Target: a DUF2288 domain-containing protein from Pseudomonadota.

Target sequence: MTEPIELMRAKLNTETAKTDWAELRPFFAKGQLIKVDNRLDLVDVAAHIAADDTESVREWMMSGQLVKLDDKTALDWEERKPAIWTVVLAPWILVQERGH

Starting nanobody binder, numbered sequentially: QVQLQESGGGLVQAGGSLRLSCAASEHTDNILSKGWFRQAPGKEREFVAAIRQIYGRTYYADSVKGRFTISRDNAKRTQYLQMSSLKPEDTAVYYCAASPGYVPVNVEKEYDYWGQGTQVTVSS

The predicted pose of the binder on its target:
Amino acid sequence: MTEPIELMRAKLNTETAKTDWAELRPFFAKGQLIKVDNRLDLVDVAAHIAADDTESVREWMMSGQLVKLDDKTALDWEERKPAIWTVVLAPWILVQERGH
Amino acid sequence: QVQLQESGGGLVQAGGSLRLSCAASEHTDNILSKGWFRQAPGKEREFVAAIRQIYGRTYYADSVKGRFTISRDNAKRTQYLQMSSLKPEDTAVYYCAASPGYVPVNVEKEYDYWGQGTQVTVSS
Repeated sequence: MTEPIELMRAKLNTETAKTDWAELRPFFAKGQLIKVDNRLDLVDVAAHIAADDTESVREWMMSGQLVKLDDKTALDWEERKPAIWTVVLAPWILVQERGH
Repeated sequence: QVQLQESGGGLVQAGGSLRLSCAASEHTDNILSKGWFRQAPGKEREFVAAIRQIYGRTYYADSVKGRFTISRDNAKRTQYLQMSSLKPEDTAVYYCAASPGYVPVNVEKEYDYWGQGTQVTVSS
């Protein structure tokens, strides 16, 4: 790890995309969607994963703030079609519903 | 429960190469950390290499950097350790390991699933 978190955050911010559920559905079927809790900054979480901040990432996962998208949420998004923001950290896609 | 099976060990001359494989008994899409450890006779088991499922970042013990490469084939539920420029000091039983947690990659007690081990012997 040689890159400051601040630089990584800036890069990932430009790579954040608004995506419709229809485009994400195939990746849900593959188990590749990771939901980020609305109280967290999506880009900040992505930067910490990319920089392998093990302590922060582990704590977010243990507290349920960073979890594989479940069926209940997928059904909800299918019905409501909300704006969904994404950051790709292959093979996974971080997803977050904004505006609530 | 995930069960792991290593293969590809054997006898090889110093300077040679081997590729170890670790096959999983079921889907590993809920696994976040995958690793290799080794244990030489009379020594404690030590970290060799690991890969994060998220972003695919790889880690290596200093003693193997530049010589070993960890990789995976998710379609085959298999992870690999390519070993090159082997030395007699690499002689050990090699174990693959996996965890559903985002764990410190070099801490063996953080891994939940373990293979039975495969012997690698490097002769001079």

The structures and outcomes here are plausible predictions from a structural model, and none has been measured.

## Round 1

The binder's Tyr55, in CDR2, rests against the target's Ala50 and Leu89 and forms a backbone-to-backbone hydrogen bond with Ala90. What happens on changing tyrosine 55 to glycine?

Prediction: The edit is expected to hurt greatly, and no reliable pose emerges. Glycine probably removes useful nonpolar contact and loosens the loop.

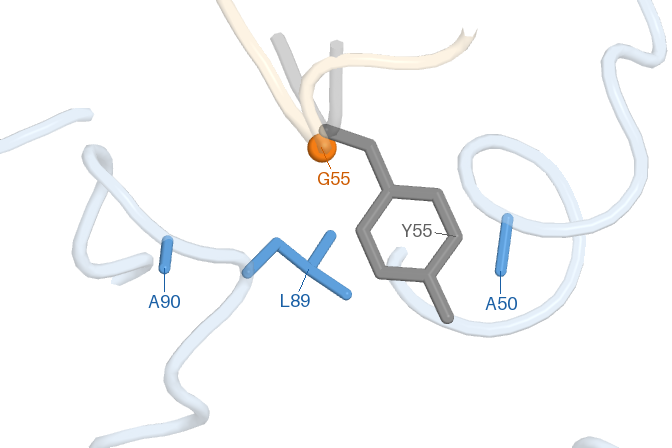
Tyrosine 55 to glycine near Ala50, Leu89 and Ala90, with the old side chain gray, the new orange and target residues blue. Only one of the repeated predictions is pictured each time, with dashes for its possible hydrogen bonds; the text goes by what most predictions agree on, which may be fewer bonds.

## Round 2

What about tyrosine 55 to glutamate, beside the same target Ala50 and Leu89?

Prediction: The calculation strongly disfavors it and cannot place the binder confidently. A charge likely suits this nonpolar patch poorly. The starting design remains the current lead.

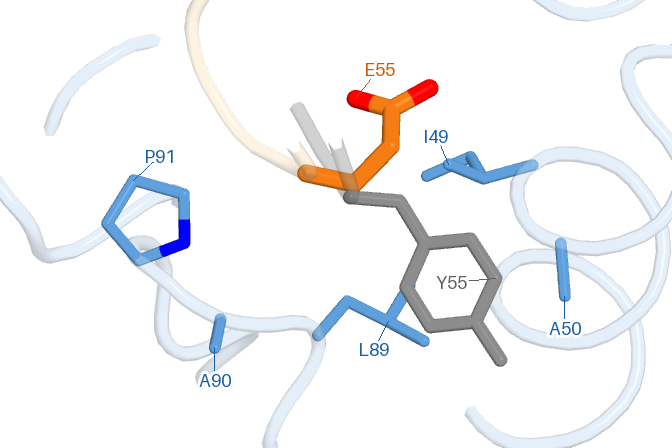
Tyrosine 55 to glutamate, overlaid on the earlier pose near target Ala50 and Leu89.

## Round 3

The binder's Tyr59 and Tyr102 both hydrogen-bond to target Asp52. Tyr102, in CDR3, also contacts target Thr54, Val57 and Met61, while Pro104 grazes Thr54 and Arg58. How do tyrosine 59 to arginine, tyrosine 102 to tryptophan and proline 104 to arginine fare together?

Prediction: They are expected to help, and this becomes the current lead. Arg59 forms a salt bridge with target Asp52 and hydrogen-bonds to its backbone. Trp102 keeps tyrosine's contacts and adds Ile49 and Arg58. Arg104 pairs with target Glu55, though near the like-charged Arg58. Charge pairing and a broader ring may both contribute.

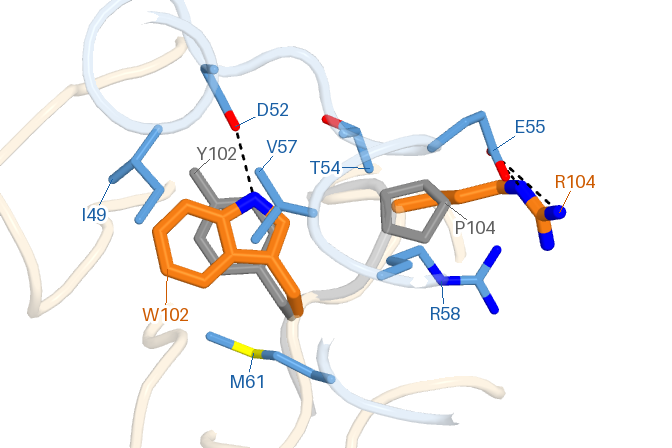
Tyrosine 102 to tryptophan and proline 104 to arginine near target Ile49, Glu55, Arg58 and Met61.

## Round 4

The binder's Arg52, in CDR2, makes a salt bridge with target Asp52 and a hydrogen bond to Thr54. What does arginine 52 to leucine do?

Prediction: It is expected to hurt badly, leaving the pose uncertain. Leucine can supply neither bond, which likely explains the loss.

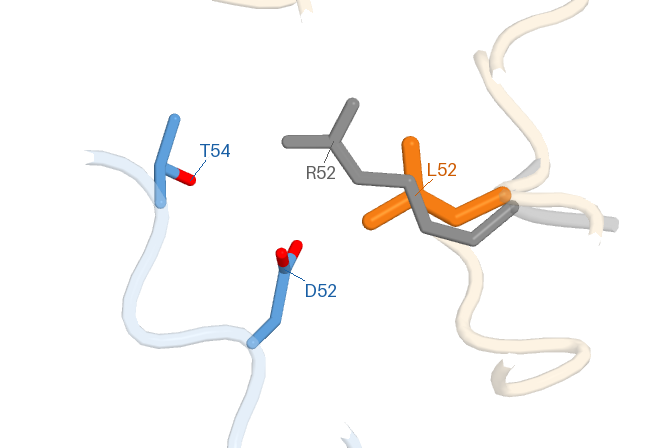
Arginine 52 to leucine, overlaid on the earlier pose near target Asp52 and Thr54.

## Round 5

The binder's Leu32 touches target Met61, Arg52 bonds to Asp52 and Thr54, and Ile54 nestles among Ile34, Ile49, Leu89 and Trp92. What follows from leucine 32 to arginine, arginine 52 to threonine and isoleucine 54 to threonine?

Prediction: The set is heavily disfavored, with no dependable pose. Losing the salt bridge may suffice, though polar groups probably also suit the two nonpolar sites poorly.

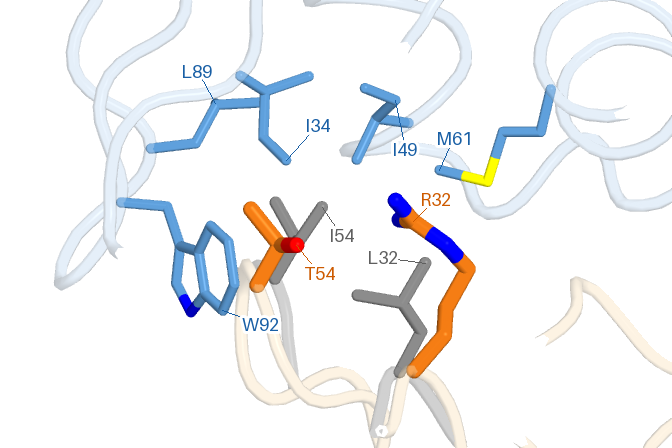
Isoleucine 54 to threonine and leucine 32 to arginine, overlaid on the earlier pose near target Ile49, Met61 and Trp92.

## Round 6

The binder's Tyr55 covers target Ala50 and Leu89, Arg59 pairs with Asp52, and Trp102 spans Ile49, Thr54, Val57, Arg58 and Met61. How do tyrosine 55 to alanine, arginine 59 to asparagine and tryptophan 102 to histidine compare?

Prediction: They are expected to hurt severely, and the binder finds no settled position. Reduced packing and a lost charge could each be responsible.

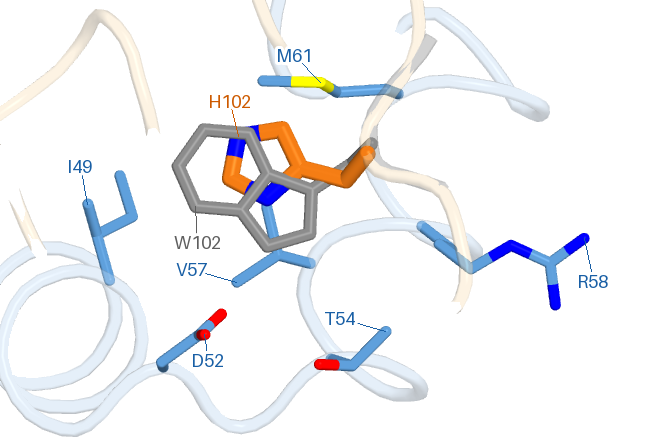
Tryptophan 102 to histidine, overlaid on the earlier pose near target Ile49, Val57 and Met61.

## Round 7

The binder's Arg52 and Arg104 pair with target Asp52 and Glu55 respectively, and Tyr55 lies on Ala50 and Leu89. What of arginine 52 to valine, tyrosine 55 to serine and arginine 104 to tyrosine?

Prediction: The calculation strongly disfavors them and yields no trustworthy pose. Positions 52 and 55 have each proved sensitive alone, so Tyr104 need not be at fault.

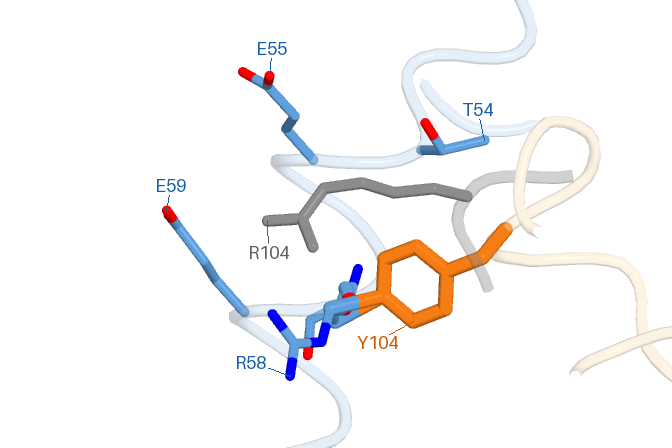
Arginine 104 to tyrosine near target Thr54, Glu55 and Arg58.

## Round 8

The binder's Asn30 has no lasting contact, Tyr55 meets target Ala50 and Leu89, and Arg57 hydrogen-bonds to the backbone of Ala50 and Ala51. What comes of asparagine 30 to serine, tyrosine 55 to glycine and arginine 57 to lysine?

Prediction: These edits are expected to hurt greatly, with the pose unresolved. Gly55 did the same alone, so little is learned about the others.

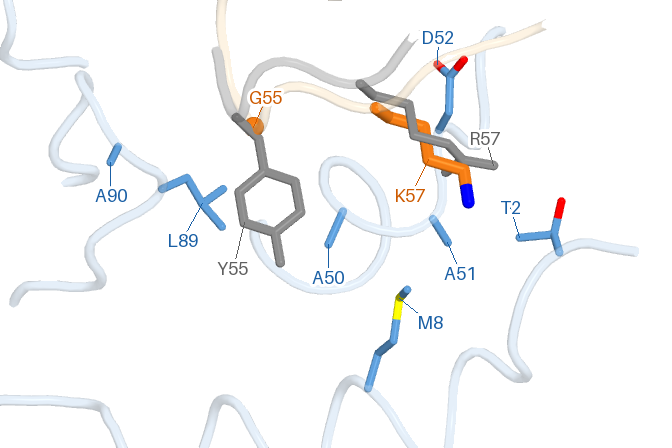
Arginine 57 to lysine and tyrosine 55 to glycine near target Ala50, Ala51 and Leu89.

## Round 9

The binder's Arg52, Arg57 and Arg104 bond respectively to target Asp52, the Ala50 and Ala51 backbone, and Glu55. What about arginine 52 to proline, arginine 57 to leucine and arginine 104 to tryptophan?

Prediction: The combination is strongly disfavored and has no convincing pose. It removes several polar links, and proline may also distort CDR2.

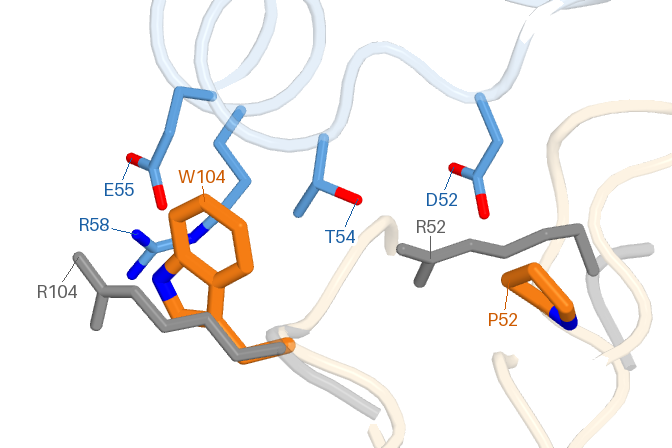
Arginine 104 to tryptophan and arginine 52 to proline, overlaid on the earlier pose near target Asp52 and Glu55.

## Round 10

The binder's Gln53 leans on target Trp92. How does glutamine 53 to glutamate fare?

Prediction: The calculation is essentially indifferent, and the current lead stays. Glu53 links to Trp92 through a backbone hydrogen bond, and its similar shape may explain the tolerance.

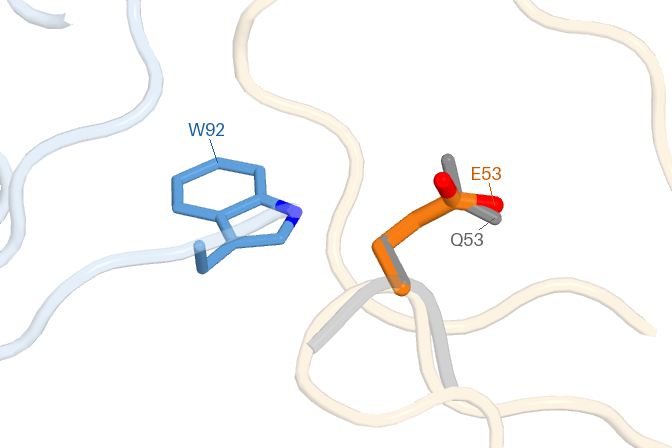
Glutamine 53 to glutamate beside target Trp92.

## Round 11

The binder's Ile54 sits among target Ile34, Ile49, Leu89 and Trp92. What is the effect of isoleucine 54 to tryptophan?

Prediction: It is expected to hurt substantially. Trp54 keeps three of those neighbors but trades Leu89 for Met61. The contacts alone do not explain so large a drop, but the ring may be too bulky for this hollow.

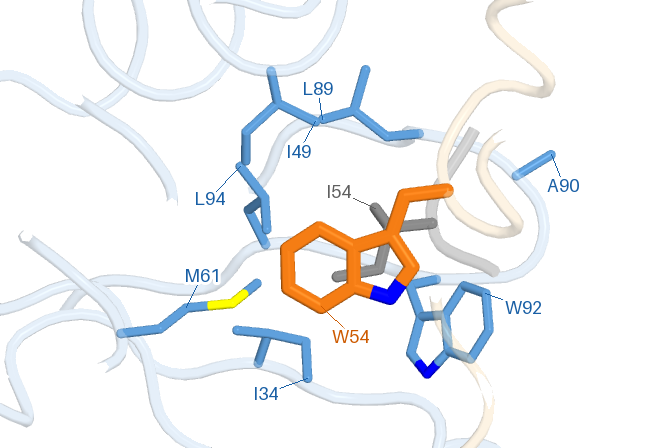
Isoleucine 54 to tryptophan among target Ile34, Ile49, Met61, Leu89 and Trp92.

## Round 12

The binder's Leu32 contacts target Met61, Tyr55 contacts Ala50 and Leu89, and Arg57 bonds to the Ala50 and Ala51 backbone. What happens with leucine 32 to tyrosine, tyrosine 55 to histidine and arginine 57 to lysine?

Prediction: The calculation disfavors them sharply, giving no credible pose. Histidine's smaller, more polar ring may replace tyrosine poorly, but no edit is isolated.

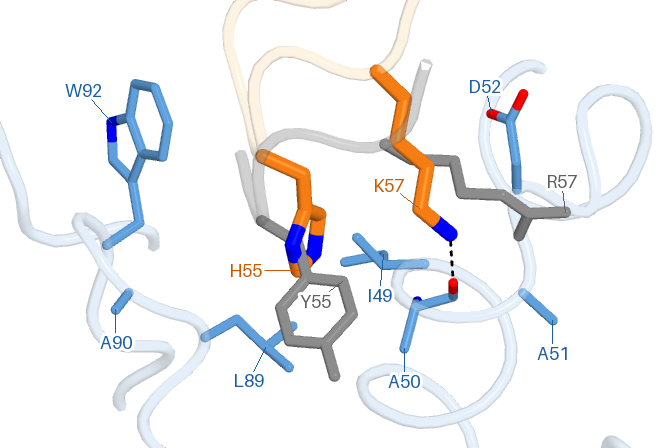
Tyrosine 55 to histidine and arginine 57 to lysine near target Ala50, Asp52 and Leu89.

## Round 13

The binder's Asp29 and Arg52 form salt bridges with target Lys68 and Asp52 respectively, while Tyr55 rests on Ala50 and Leu89. How do aspartate 29 to asparagine, arginine 52 to phenylalanine and tyrosine 55 to leucine perform?

Prediction: They are expected to hurt a great deal, and placement becomes unreliable. Both salt bridges become impossible, which could mask whether leucine is tolerated at 55.

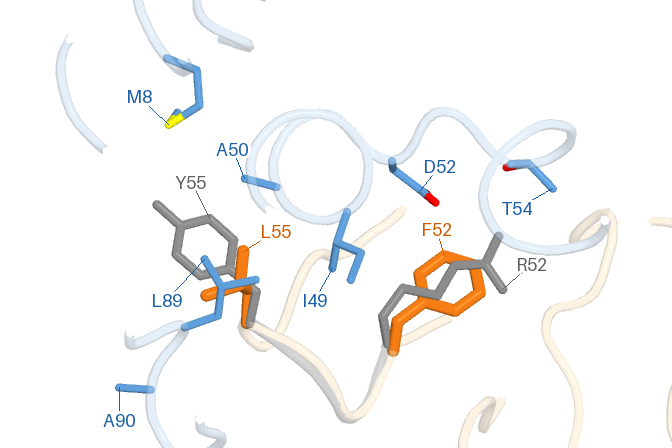
Tyrosine 55 to leucine and arginine 52 to phenylalanine, overlaid on the earlier pose near target Ala50, Asp52 and Leu89.

## Round 14

The binder's Arg57 hydrogen-bonds to the backbone of target Ala50 and Ala51 and lies against Asp52. What does arginine 57 to asparagine do?

Prediction: The edit is favored by the calculation and joins the current lead. Asn57 keeps the Ala50 bond and Asp52 contact but loses the Ala51 bond, and the binder's Arg52 loses its packing on Asp52 while keeping the salt bridge. These contacts do not explain the gain. Perhaps a short, neutral side chain eases charge crowding beside the binder's Arg52 and Arg59.

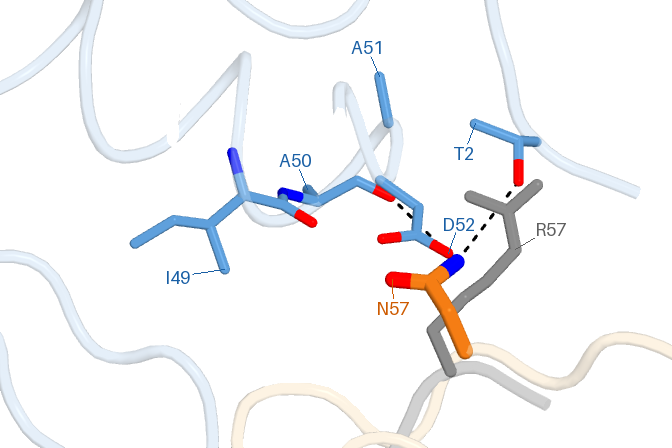
Arginine 57 to asparagine near target Ala50, Ala51 and Asp52.

## Round 15

The binder's Asn30, in CDR1, now brushes target Lys68, its Lys34 has no persistent contact, and its Val103 skims target Thr54. What about asparagine 30 to tryptophan, lysine 34 to methionine and valine 103 to proline?

Prediction: Together they are expected to help, and all are carried forward. Trp30 spreads over target Ile34, Val67, Lys68 and Trp92, while Met34 and Pro103 add no contacts. The binder's Arg104 loses its salt bridge to Glu55. The new nonpolar packing is a plausible cause, though changes in loop shape could also matter.

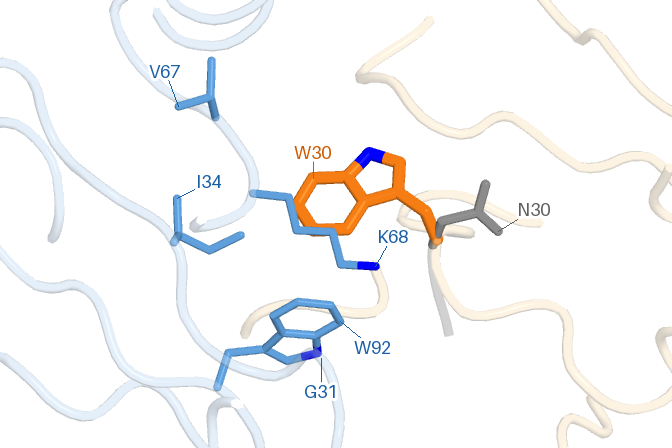
Asparagine 30 to tryptophan near target Ile34, Val67, Lys68 and Trp92.

## Round 16

The binder's Trp30 covers target Ile34, Val67, Lys68 and Trp92. Its Arg104 lies against target Arg58, with which Glu110 forms a salt bridge. How do tryptophan 30 to phenylalanine, arginine 104 to tyrosine and glutamate 110 to glutamine fare?

Prediction: Little change is expected, so the current lead is kept. Phe30 touches only Lys68, Tyr104 rests on Thr54 and Arg58, and Gln110 hydrogen-bonds to Arg58. Relief from charge repulsion may offset the lost contacts, or those contacts may matter little.

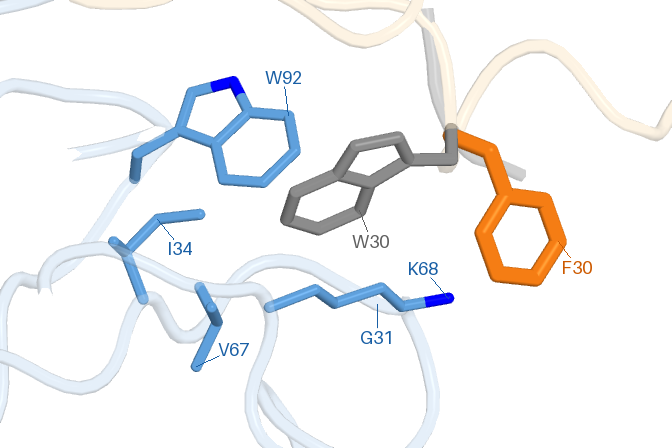
Tryptophan 30 to phenylalanine near target Ile34, Val67, Lys68 and Trp92.

## Round 17

The binder's Trp102 lies across target Ile49, Thr54, Val57, Arg58 and Met61 and hydrogen-bonds to Asp52. What follows from tryptophan 102 to leucine?

Prediction: The calculation strongly disfavors it, and no clear pose remains. Leucine lacks the broad ring and hydrogen-bond donor that tyrosine and tryptophan share, and either may be needed.

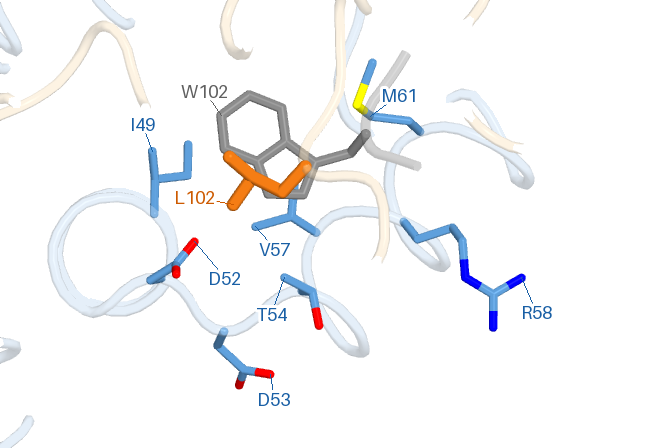
Tryptophan 102 to leucine near target Ile49, Asp52, Val57 and Met61.

## What the predictions favor

The best design carries the edits of rounds 3, 14 and 15. It is strongly favored over the start, and its modelled interface is confident.

Final sequence: QVQLQESGGGLVQAGGSLRLSCAASEHTDWILSMGWFRQAPGKEREFVAAIRQIYGNTRYADSVKGRFTISRDNAKRTQYLQMSSLKPEDTAVYYCAASPGWPRVNVEKEYDYWGQGTQVTVSS

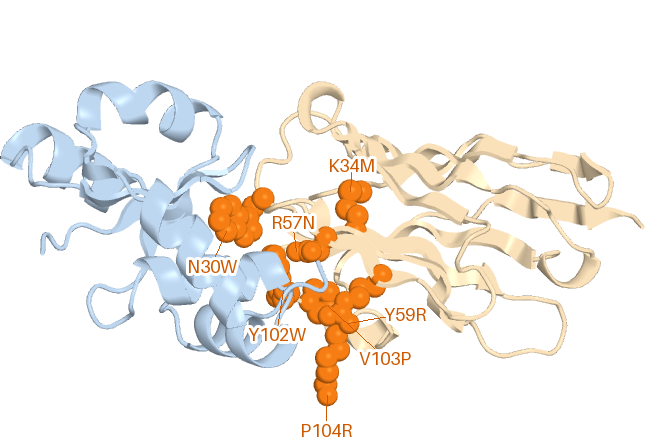
The final complex, with the target pale blue, the binder pale orange and side chains that differ from the start as orange spheres.

The predictions favor positive charge and hydrogen-bond donors around target Asp52, supplied by the binder's Arg52, Arg59 and Trp102, with a short, neutral Asn57 bonding to the nearby Ala50 backbone. They also favor well-fitted nonpolar packing: binder Ile54 among target Ile34, Ile49, Leu89 and Trp92, Tyr55 over Ala50 and Leu89, and a large aromatic at 102 along the helix bearing Val57 and Met61.

Binder Leu32 and Trp30 extend that packing and Glu110 pairs with target Arg58, but none is tested alone. Positions 30, 53, 104 and 110 appear to allow some variation. The calculation argues against removing the binder's charge at 52, putting a very bulky ring at 54, making 55 tiny or acidic, or replacing the aromatic at 102 with leucine.